Shaping an antibody against the surface loops of peptidase M19

The surface that this antibody Fv covers on its target, peptidase M19 from Pseudomonadota, is a patch of loops offering tyrosine rings, positively charged arginines and exposed backbone. All structures and binding effects described here are computed, and none is measured.

Target sequence: MAAEGADFLEGDAGRLEDAWRRHALRHLQLTHYRVNELGDIQTAPPVHGGLTDFGAEVIRLCNRLGIVVDVAHGTQALVKRAAAVTTRPLVLSHTALSQRPSRYGRAISAEHARLIADTDGVIGVWPLAATYPSLAAMAGGIRAMVDVVGVRHVGVGTDMLGLLGPSALDSYRKLPQLARALLDAGFTQEEAGLILGGNYARVWAATMTS

Starting antibody: VH: QVQLQESGPGLVKPSETLSLTCTVSGFSLGDYILHWVRQAPGKGLEWLGVIVDEEHREYNTPFTSRLTISVDTSKNQFSLKLSSVTAADTAVYYCARTDEFFNTHWGQGTLVTVSS VL: EIVLTQSPDFQSVTPKEKVTITCRASQSVDENLHWYQQKPDQSPKLLIKHADESSSGIPSRFSGSGSGTDFTLTINSLEAEDAATYYCQQEKAPPDTFGQGTKLEIK

Co-folded model of the target and the binder:
Amino acid sequence: MAAEGADFLEGDAGRLEDAWRRHALRHLQLTHYRVNELGDIQTAPPVHGGLTDFGAEVIRLCNRLGIVVDVAHGTQALVKRAAAVTTRPLVLSHTALSQRPSRYGRAISAEHARLIADTDGVIGVWPLAATYPSLAAMAGGIRAMVDVVGVRHVGVGTDMLGLLGPSALDSYRKLPQLARALLDAGFTQEEAGLILGGNYARVWAATMTS
Amino acid sequence: QVQLQESGPGLVKPSETLSLTCTVSGFSLGDYILHWVRQAPGKGLEWLGVIVDEEHREYNTPFTSRLTISVDTSKNQFSLKLSSVTAADTAVYYCARTDEFFNTHWGQGTLVTVSS
Amino acid sequence: EIVLTQSPDFQSVTPKEKVTITCRASQSVDENLHWYQQKPDQSPKLLIKHADESSSGIPSRFSGSGSGTDFTLTINSLEAEDAATYYCQQEKAPPDTFGQGTKLEIK
């Protein structure tokens, strides 16, 4: 169970525990298309200057309950504070690397990427055709991210499910062709396996307390 | 290929609302950084505003009270409405699209004349 | 609001000459400064992005340089087809702004 945007909390952390218990919520994206009580988003003017105190409280509760914290759409300032607060790996479920991110876009800088990687987290490189017009181009984007943060911290992004792991990857019609493009880009079979699912599985395991 | 095309009335009366549509092709639906820019005859380029996804608009300061930019993702169209027009709003209006790497595509432009 | 001031406003040029156009920002735009060419009755065409990166398909005689507040577009050996108006644009801070333009004409 996953949620895109924590607007449903309406500023009440108790609703998070209810969703965890009643709906088996295991993955929470803190922000989505709107600035909310947790923090700012990349595509709107900042209101909070990053992650709020309530957002920090939500992250700590996610860490206690075994909910994966996803910082997709959040500003670099949000991610910086989230990385300082979290005791579990962060996920950034869908983005692209850019050396010079647009102030209107959702791509991230190398510094932004390293904030997630420093939590032992994973960054999903998205399959958007406007960003990557071919699977070879997408594999190049994945390579660029790997060059910044290392293969352990890179995965395939999805902006539709908010879930991580092999089952989310099965919903991509082009996963076999992407696997081929990764091999053609010089990744080993083991590295491609980490990118296609193994890195997300590691974060799930590290977050889900048994 | 990526294509943008402006459409709308070429003549608008003073005090009325100028309304234009930009039709976009060659893009996937959820990836829009879309601008309106205008150019009065013989003058330079003037940025009007931008729309990013369904939630965010930003308008150049002189236009904040008169300008609305909107998107219809089901039609791959975005629109401009400029209220209370005067002769000073006579210009060629361009729509433009940028991506995450600042690759930029422009429409061909459409002349709008404000005249009684 | 960041004001971009281009120089010169107008220049009459001879083919094969080196042409330099400057753009000065009222405050730092880092490298978020772009250059466009606009020929008469045509849409603007992106030449240079991020101060110094050529757009796809742009002839090598066009180059850009600078960062912060001072930027330069250079045409190293002018061709007759380069007669156009040139604009700089910043997207560092809202609102996006353009320079006033530099018109190049062939002598």
């Amino acid at each position: 169970m996953a949620a895109e945007g924590a607007d449903f909390l309406e500023g009440d952390a108790g609703r998070l525990e209810d969703a965890w218990r009643r709906h088996a919520l295991r993955h929470l994206q803190l922000t989505h298309y709107r600035v909310n009580e947790l923090g700012d988003i990349q595509t709107a003017p900042p209101v909070h200057g990053g992650l709020t105190d309530f957002g920090a409280e939500v992250i700590r509760l996610c860490n206690r309950l075994g909910i994966v914290v996803d910082v997709a759409h959040g500003t670099q300032a949000l991610v910086k504070r989230a990385a300082a607060v979290t005791t579990r790996p962060l996920v950034l479920s869908h983005t692209a690397l850019s050396q010079r991110p647009s102030r209107y876009g959702r791509a991230i800088s190398a510094e932004h990427a390293r904030l997630i990687a420093d939590t032992d987290g994973v960054i999903g490189v998205w399959p958007l055709a406007a960003t990557y017009p071919s699977l070879a181009a997408m594999a190049g984007g994945i390579r660029a991210m790997v060059d910044v943060v290392g293969v352990r911290h890179v995965g395939v992004g999805t902006d539709m499910l908010g879930l991580l792991g092999p089952s989310a990857l099965d919903s991509y019609r082009k996963l076999p062709q992407l696997a081929r493009a990764l091999l053609d880009a010089g990744f080993t079979q083991e590295e491609a396996g980490l990118i296609l699912g193994g890195n997300y599985a590691r974060v799930w395991a590290a977050t889900m307390t048994s | 290929q990526v294509q943008l095309q402006e459409s709308g009335p070429g003549l608008v009366k003073p005090s009325e609302t100028l309304s234009l549509t930009c039709t976009v092709s060659g893009f996937s639906l959820g990836d829009y950084i879309l601008h309106w820019v205008r150019q009065a005859p013989g003058k330079g380029l003037e940025w009007l505003g931008v729309i990013v996804d369904e939630e965010h608009r930003e308008y150049n300061t002189p236009f904040t009270s008169r300008l609305t930019i909107s998107v219809d993702t089901s039609k791959n169209q975005f629109s401009l409405k400029l209220s209370s027009v005067t002769a000073a709003d006579t210009a060629v209006y361009y729509c433009a699209r940028t991506d995450e790497f600042f690759n930029t595509h422009w429409g061909q432009g459409t002349l709008v004349t404000v005249s009684s | 609001e960041i004001v971009l001031t281009q120089s010169p406003d107008f220049q009459s040029v001879t083919p094969k000459e080196k042409v330099t156009i400057t753009c000065r920002a009222s405050q730092s735009v880092d490298e978020n400064l772009h250059w466009y060419q606009q020929k008469p009755d045509q849409s603007p065409k992106l030449l240079i992005k991020h101060a110094d990166e050529s757009s796809s398909g742009i002839p090598s005689r066009f180059s850009g340089s600078g960062s912060g507040t001072d930027f330069t577009l250079t045409i190293n050996s002018l061709e007759a087809e380069d007669a156009a108006t040139y604009y700089c644009q910043q997207e560092k801070a809202p609102p996006d702004t353009f320079g006033q333009g530099t018109k190049l004409e062939i002598k």

Numbering runs sequentially along each chain and follows no antibody scheme. Antibody residues are marked heavy-chain or light-chain, and the others belong to the target.

At the start, target Tyr104 lies against heavy-chain Ile33, His35, Val50 and Val52 and hydrogen-bonds to light-chain Asp96. Target Arg100 forms salt bridges with light-chain Glu31, Asp52 and Glu53, while target Arg103 pairs with heavy-chain Glu58 and light-chain Asp96. Each candidate is made from the best design so far, called the working design, and compared with it.

In the presence of light-chain A93S, predicted binding to the target appears unaffected. Alanine at this CDR-L3 position only grazes target Arg103, and serine does the same, so the added hydroxyl finds no partner on the target. Elsewhere, heavy-chain His56 loses its hydrogen bond to the backbone of Tyr33. The mutation is not kept.

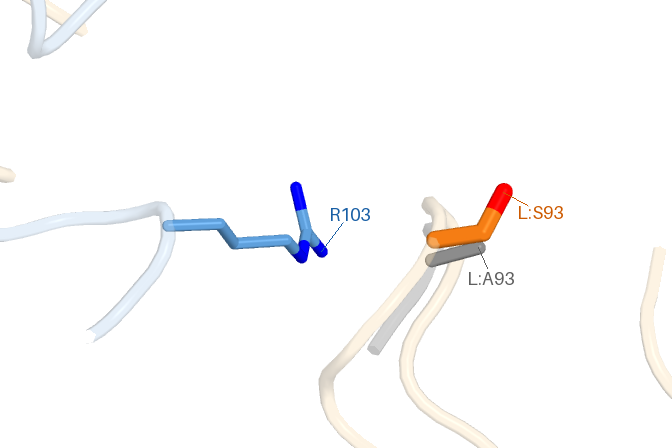
Light-chain A93S is shown beside target Arg103, with the old side chain in gray, the new one in orange and the target in blue. These views use one predicted model apiece and draw its polar contacts as dashes; the text goes by what most predictions agree on, which may be fewer bonds.

In the candidate with light-chain E31Q and K92E, binding is predicted to be about as strong as in the working design. In CDR-L1, glutamine replaces the salt bridge to Arg100 with a hydrogen bond and packing, which may be a fair exchange. In CDR-L3, position 92 reverses its charge but stays at the fringe of Arg103. Neither mutation is carried forward.

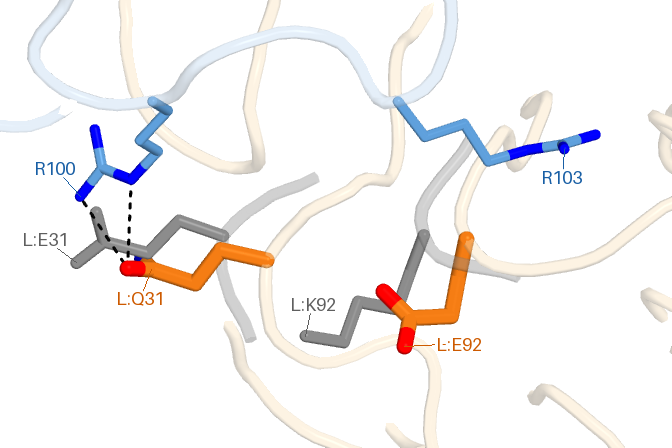
Light-chain E31Q and K92E are shown with target Arg100 and Arg103.

The light-chain K92D candidate is expected to bind the target about equally well. An acid near Arg103 might seem attractive, but aspartate, like lysine, hardly reaches it and forms no salt bridge. The hydrogen bond from heavy-chain His56 to the Tyr33 backbone again drops out. The working design stays as it is.

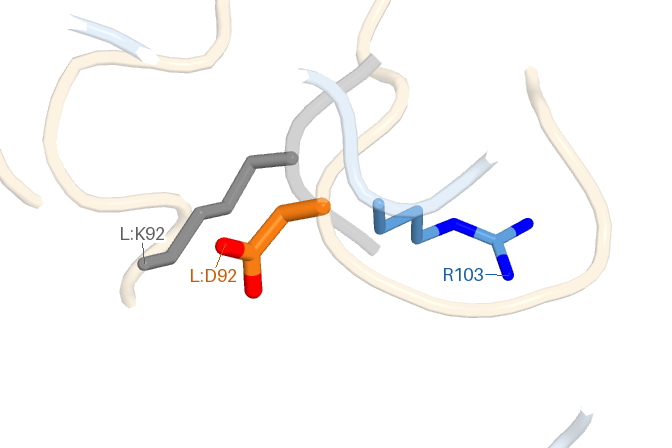
Light-chain K92D is shown with target Arg103.

Within the antibody, light-chain E91Y decreases predicted affinity for the target. Both residues make a backbone hydrogen bond from CDR-L3 to Arg103. Heavy-chain Phe102 gains contact with target Ser102, and heavy-chain His56 loses its bond to Tyr33, a loss tolerated in earlier candidates. The contacts do not explain the decline, and glutamate is retained.

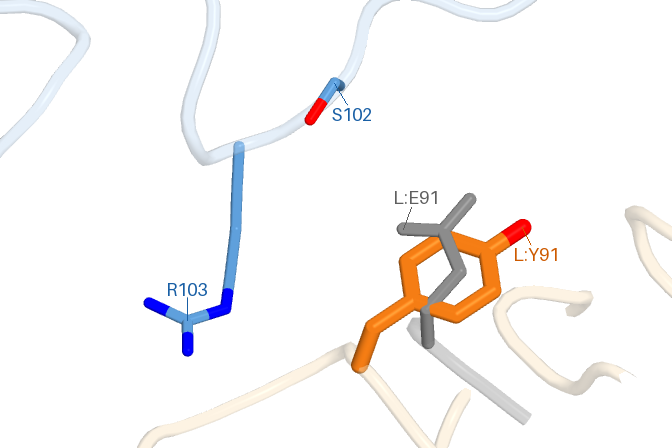
Light-chain E91Y is shown with target Ser102 and Arg103.

For the candidate with heavy-chain V52Y and H56L, the modelled interface binds worse. Both positions lie in CDR-H2. Tyrosine keeps valine's contacts with Thr43 and Tyr104 and adds a hydrogen bond to the Thr43 backbone. Leucine rests only on Thr43, giving up histidine's hydrogen bonds to Tyr33 and Thr43 and its packing against Ile41 and Ala44. The lost polar bonds may matter, but so may the bulk of the tyrosine. Both mutations are dropped.

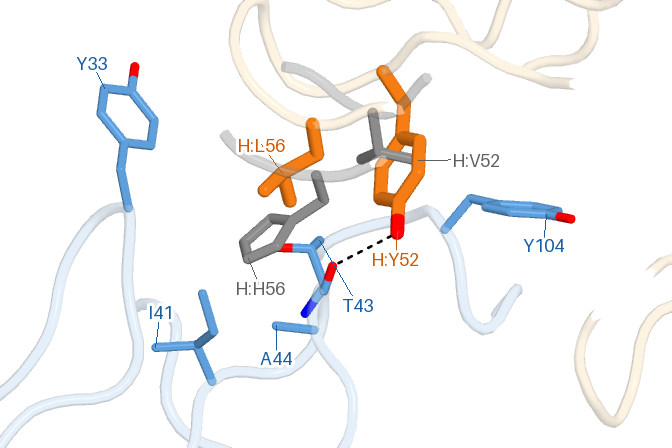
Heavy-chain V52Y and H56L are shown with target Tyr33, Ile41, Thr43, Ala44 and Tyr104.

Due to heavy-chain H56N, the predicted interaction is reinforced. Asparagine gives up Ile41, Ala44 and, in this model, the hydrogen bond to Thr43, but it still touches Thr43 and bonds to the Tyr33 backbone. Nearby, heavy-chain Asp53 now packs against Thr43 and heavy-chain Glu54 against Tyr33. A smaller polar residue may let CDR-H2 settle more comfortably. This candidate becomes the working design.

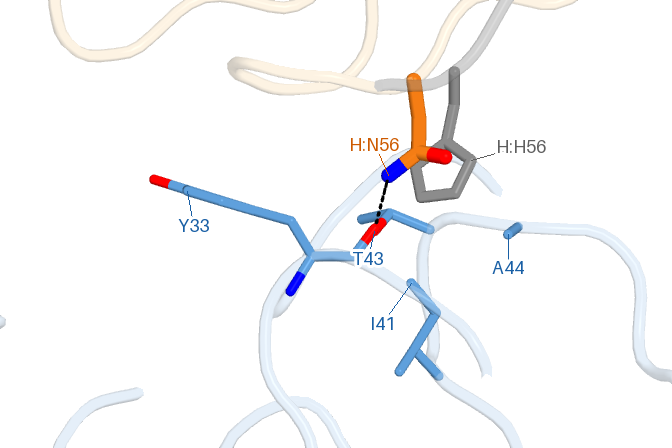
Heavy-chain H56N is shown with target Tyr33, Ile41, Thr43 and Ala44.

In the presence of heavy-chain D99V and light-chain P94W, predicted binding appears greatly diminished. Valine in CDR-H3 only brushes Ala130, as aspartate does, and tryptophan in CDR-L3 keeps proline's contact with Arg103. However, heavy-chain Glu100 loses its contact with Gly105 and its hydrogen bond to the Ala107 backbone. Heavy-chain Asp53 also stops packing against Thr43, while heavy-chain Ser28 reaches Pro166. Either mutation could be distorting the antibody's loops, and neither is kept.

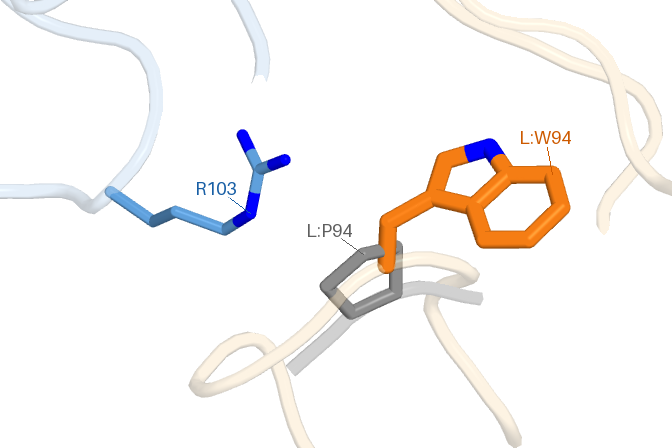
Light-chain P94W is shown with target Arg103.

In the light-chain S55A candidate, computed binding is about as strong as in the working design. This CDR-L2 position makes no lasting contact with the target as either serine or alanine, so the hydroxyl probably has little to contribute. Serine stays.

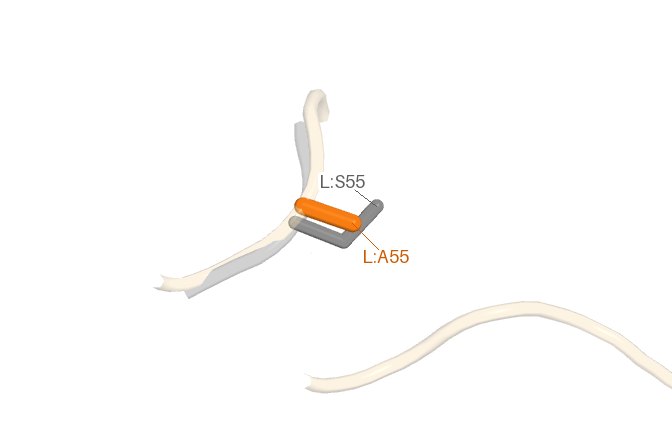
Light-chain S55A is shown, with no target residue near enough to draw.

The heavy-chain E55Q candidate is predicted to bind about equally well. In the working design, this CDR-H2 glutamate lies against Tyr33 and forms a salt bridge with Arg34. Glutamine keeps the packing and hydrogen-bonds to Arg34, while heavy-chain Glu54 gains a hydrogen bond to Tyr33. The charge seems dispensable, but the mutation is not adopted.

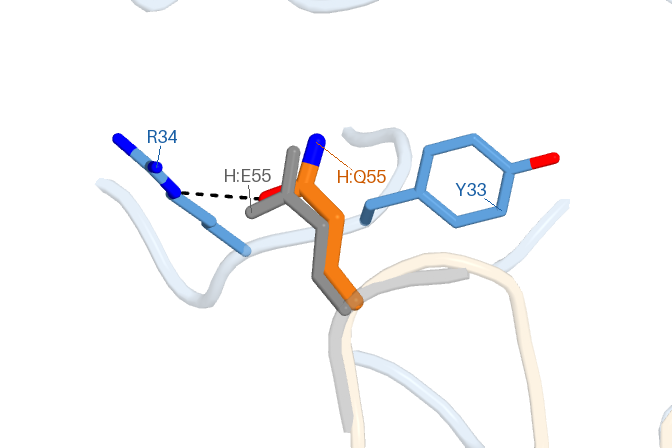
Heavy-chain E55Q is shown with target Tyr33 and Arg34.

Within CDR-H2, heavy-chain E54L increases the antibody's predicted affinity. Glutamate touches Tyr33, whereas leucine has no stable target contact. New packing appears elsewhere: heavy-chain Tyr32 meets Ala130, heavy-chain Glu58 meets Pro45, and light-chain Pro94 meets Tyr104. Meanwhile, heavy-chain Val52 leaves Tyr104, and light-chain His50 loses its backbone hydrogen bond to Arg100. The benefit looks indirect, perhaps arising from less repulsion within a very acidic loop. The mutation joins the working design.

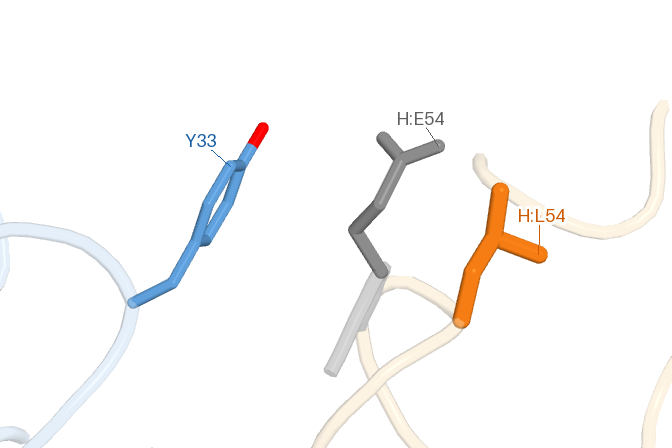
Heavy-chain E54L is shown with target Tyr33.

For the candidate with light-chain H50E and E91S, the interface is predicted to bind worse. Glutamate in CDR-L2 keeps histidine's packing against Arg100 and restores the backbone hydrogen bond. Light-chain Glu91 hydrogen-bonds to Ser102 in the working design, whereas the shorter serine merely skims Arg103. That lost bond could be responsible, as could crowding another acid among those around Arg100. Both mutations are discarded.

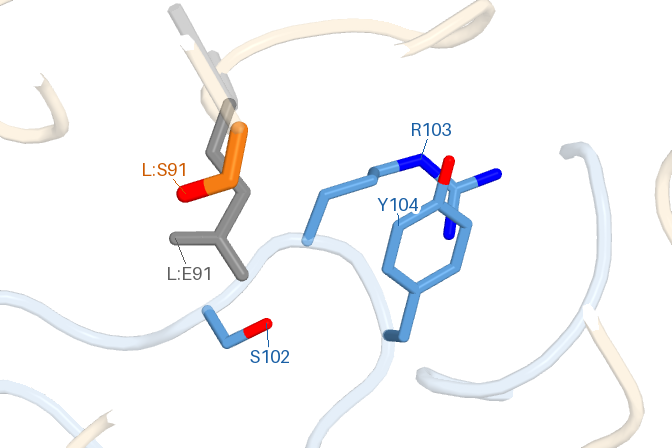
Light-chain E91S is shown with target Ser102, Arg103 and Tyr104.

With heavy-chain V52P and E58I together, the modelled interaction is reinforced. Proline keeps valine's contact with Thr43 and regains Tyr104. Isoleucine lies against Pro45 and Tyr104, as glutamate does, but gives up the salt bridge to Arg103. Light-chain His50 recovers its backbone bond to Arg100, and heavy-chain Asn56 loses a hydrogen bond to Thr43 present in the working design. A stiffer, less polar CDR-H2 may suit the Tyr104 ring, though neither mutation can be credited alone. Both are carried forward.

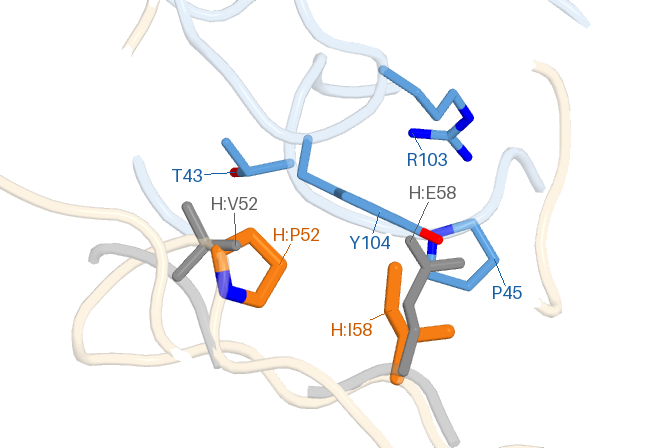
Heavy-chain V52P and E58I are shown with target Thr43, Pro45, Arg103 and Tyr104.

In the presence of light-chain P94S, predicted binding appears essentially unchanged. Proline sits against Arg103 and Tyr104, while serine scarcely meets either. Heavy-chain His35 loses contact with Tyr104, and light-chain His50 loses its backbone bond to Arg100. A new backbone hydrogen bond from light-chain Lys92 to Arg103 may partly compensate. Proline is retained.

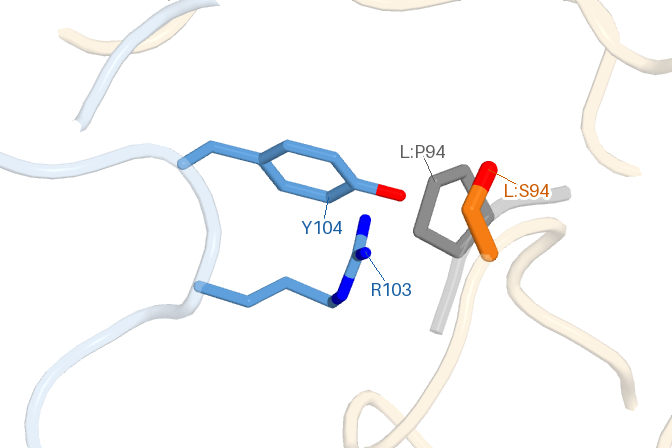
Light-chain P94S is shown with target Arg103 and Tyr104.

In the heavy-chain E55F candidate, binding is expected to be about as strong as in the working design. Phenylalanine lies against Tyr33 just as glutamate does, and light-chain Glu91 gains packing with Ser102. An aromatic ring apparently offers Tyr33 no clear advantage over glutamate's aliphatic stem, and the mutation is left out.

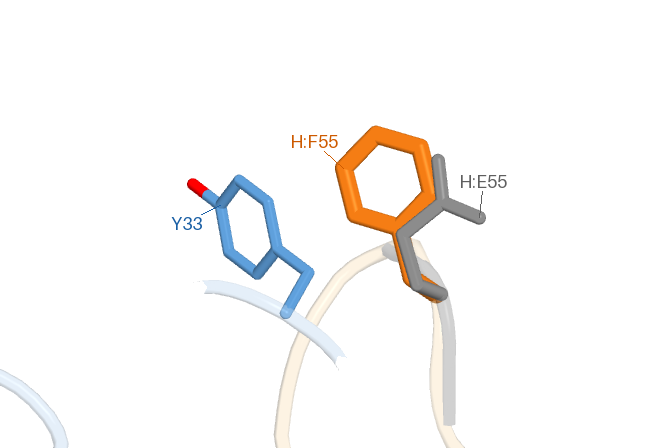
Heavy-chain E55F is shown with target Tyr33.

The best design overall carries heavy-chain V52P, E54L, H56N and E58I, all in CDR-H2. It is predicted to bind far better than the starting antibody, and its interface is modelled with confidence.

Final antibody: VH: QVQLQESGPGLVKPSETLSLTCTVSGFSLGDYILHWVRQAPGKGLEWLGVIPDLENRIYNTPFTSRLTISVDTSKNQFSLKLSSVTAADTAVYYCARTDEFFNTHWGQGTLVTVSS VL: EIVLTQSPDFQSVTPKEKVTITCRASQSVDENLHWYQQKPDQSPKLLIKHADESSSGIPSRFSGSGSGTDFTLTINSLEAEDAATYYCQQEKAPPDTFGQGTKLEIK

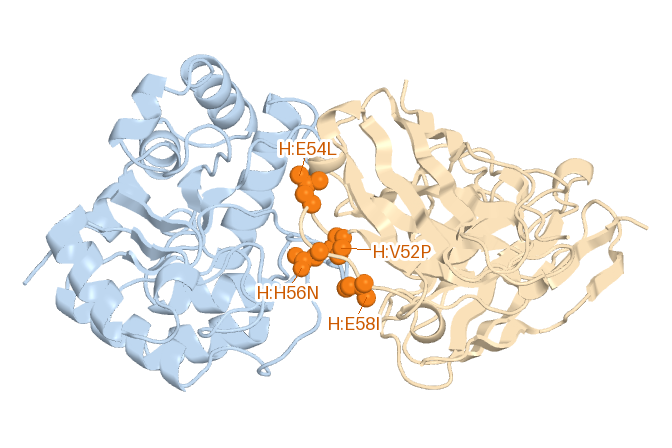
The whole final complex is shown with the target in pale blue, the antibody in pale orange and the side chains that differ from the start as orange spheres.

For this target, the predictions favor a largely nonpolar cradle around Tyr104, built from heavy-chain Ile33, His35, Trp47, Val50, Pro52 and Ile58, with light-chain Asp96 supplying a hydrogen bond. Target Arg100 is met by acids at light-chain positions 31, 52 and 53, although glutamine appears tolerated at 31. Salt bridges to Arg103 seem dispensable. Heavy-chain Glu100 hydrogen-bonds to the backbone of Arg106 and Ala107, and the ring of heavy-chain Phe101 covers Ser98 and Thr131.

Near target Tyr33 and Thr43, the predictions favor a small hydrogen-bonding residue at heavy-chain 56 and leucine over glutamate at heavy-chain 54, while heavy-chain 55 accepts an acid, an amide or an aromatic ring. They also favor keeping light-chain Glu91, since both candidates that replace it fare worse. They argue against heavy-chain V52Y paired with H56L and, most strongly, against heavy-chain D99V paired with light-chain P94W.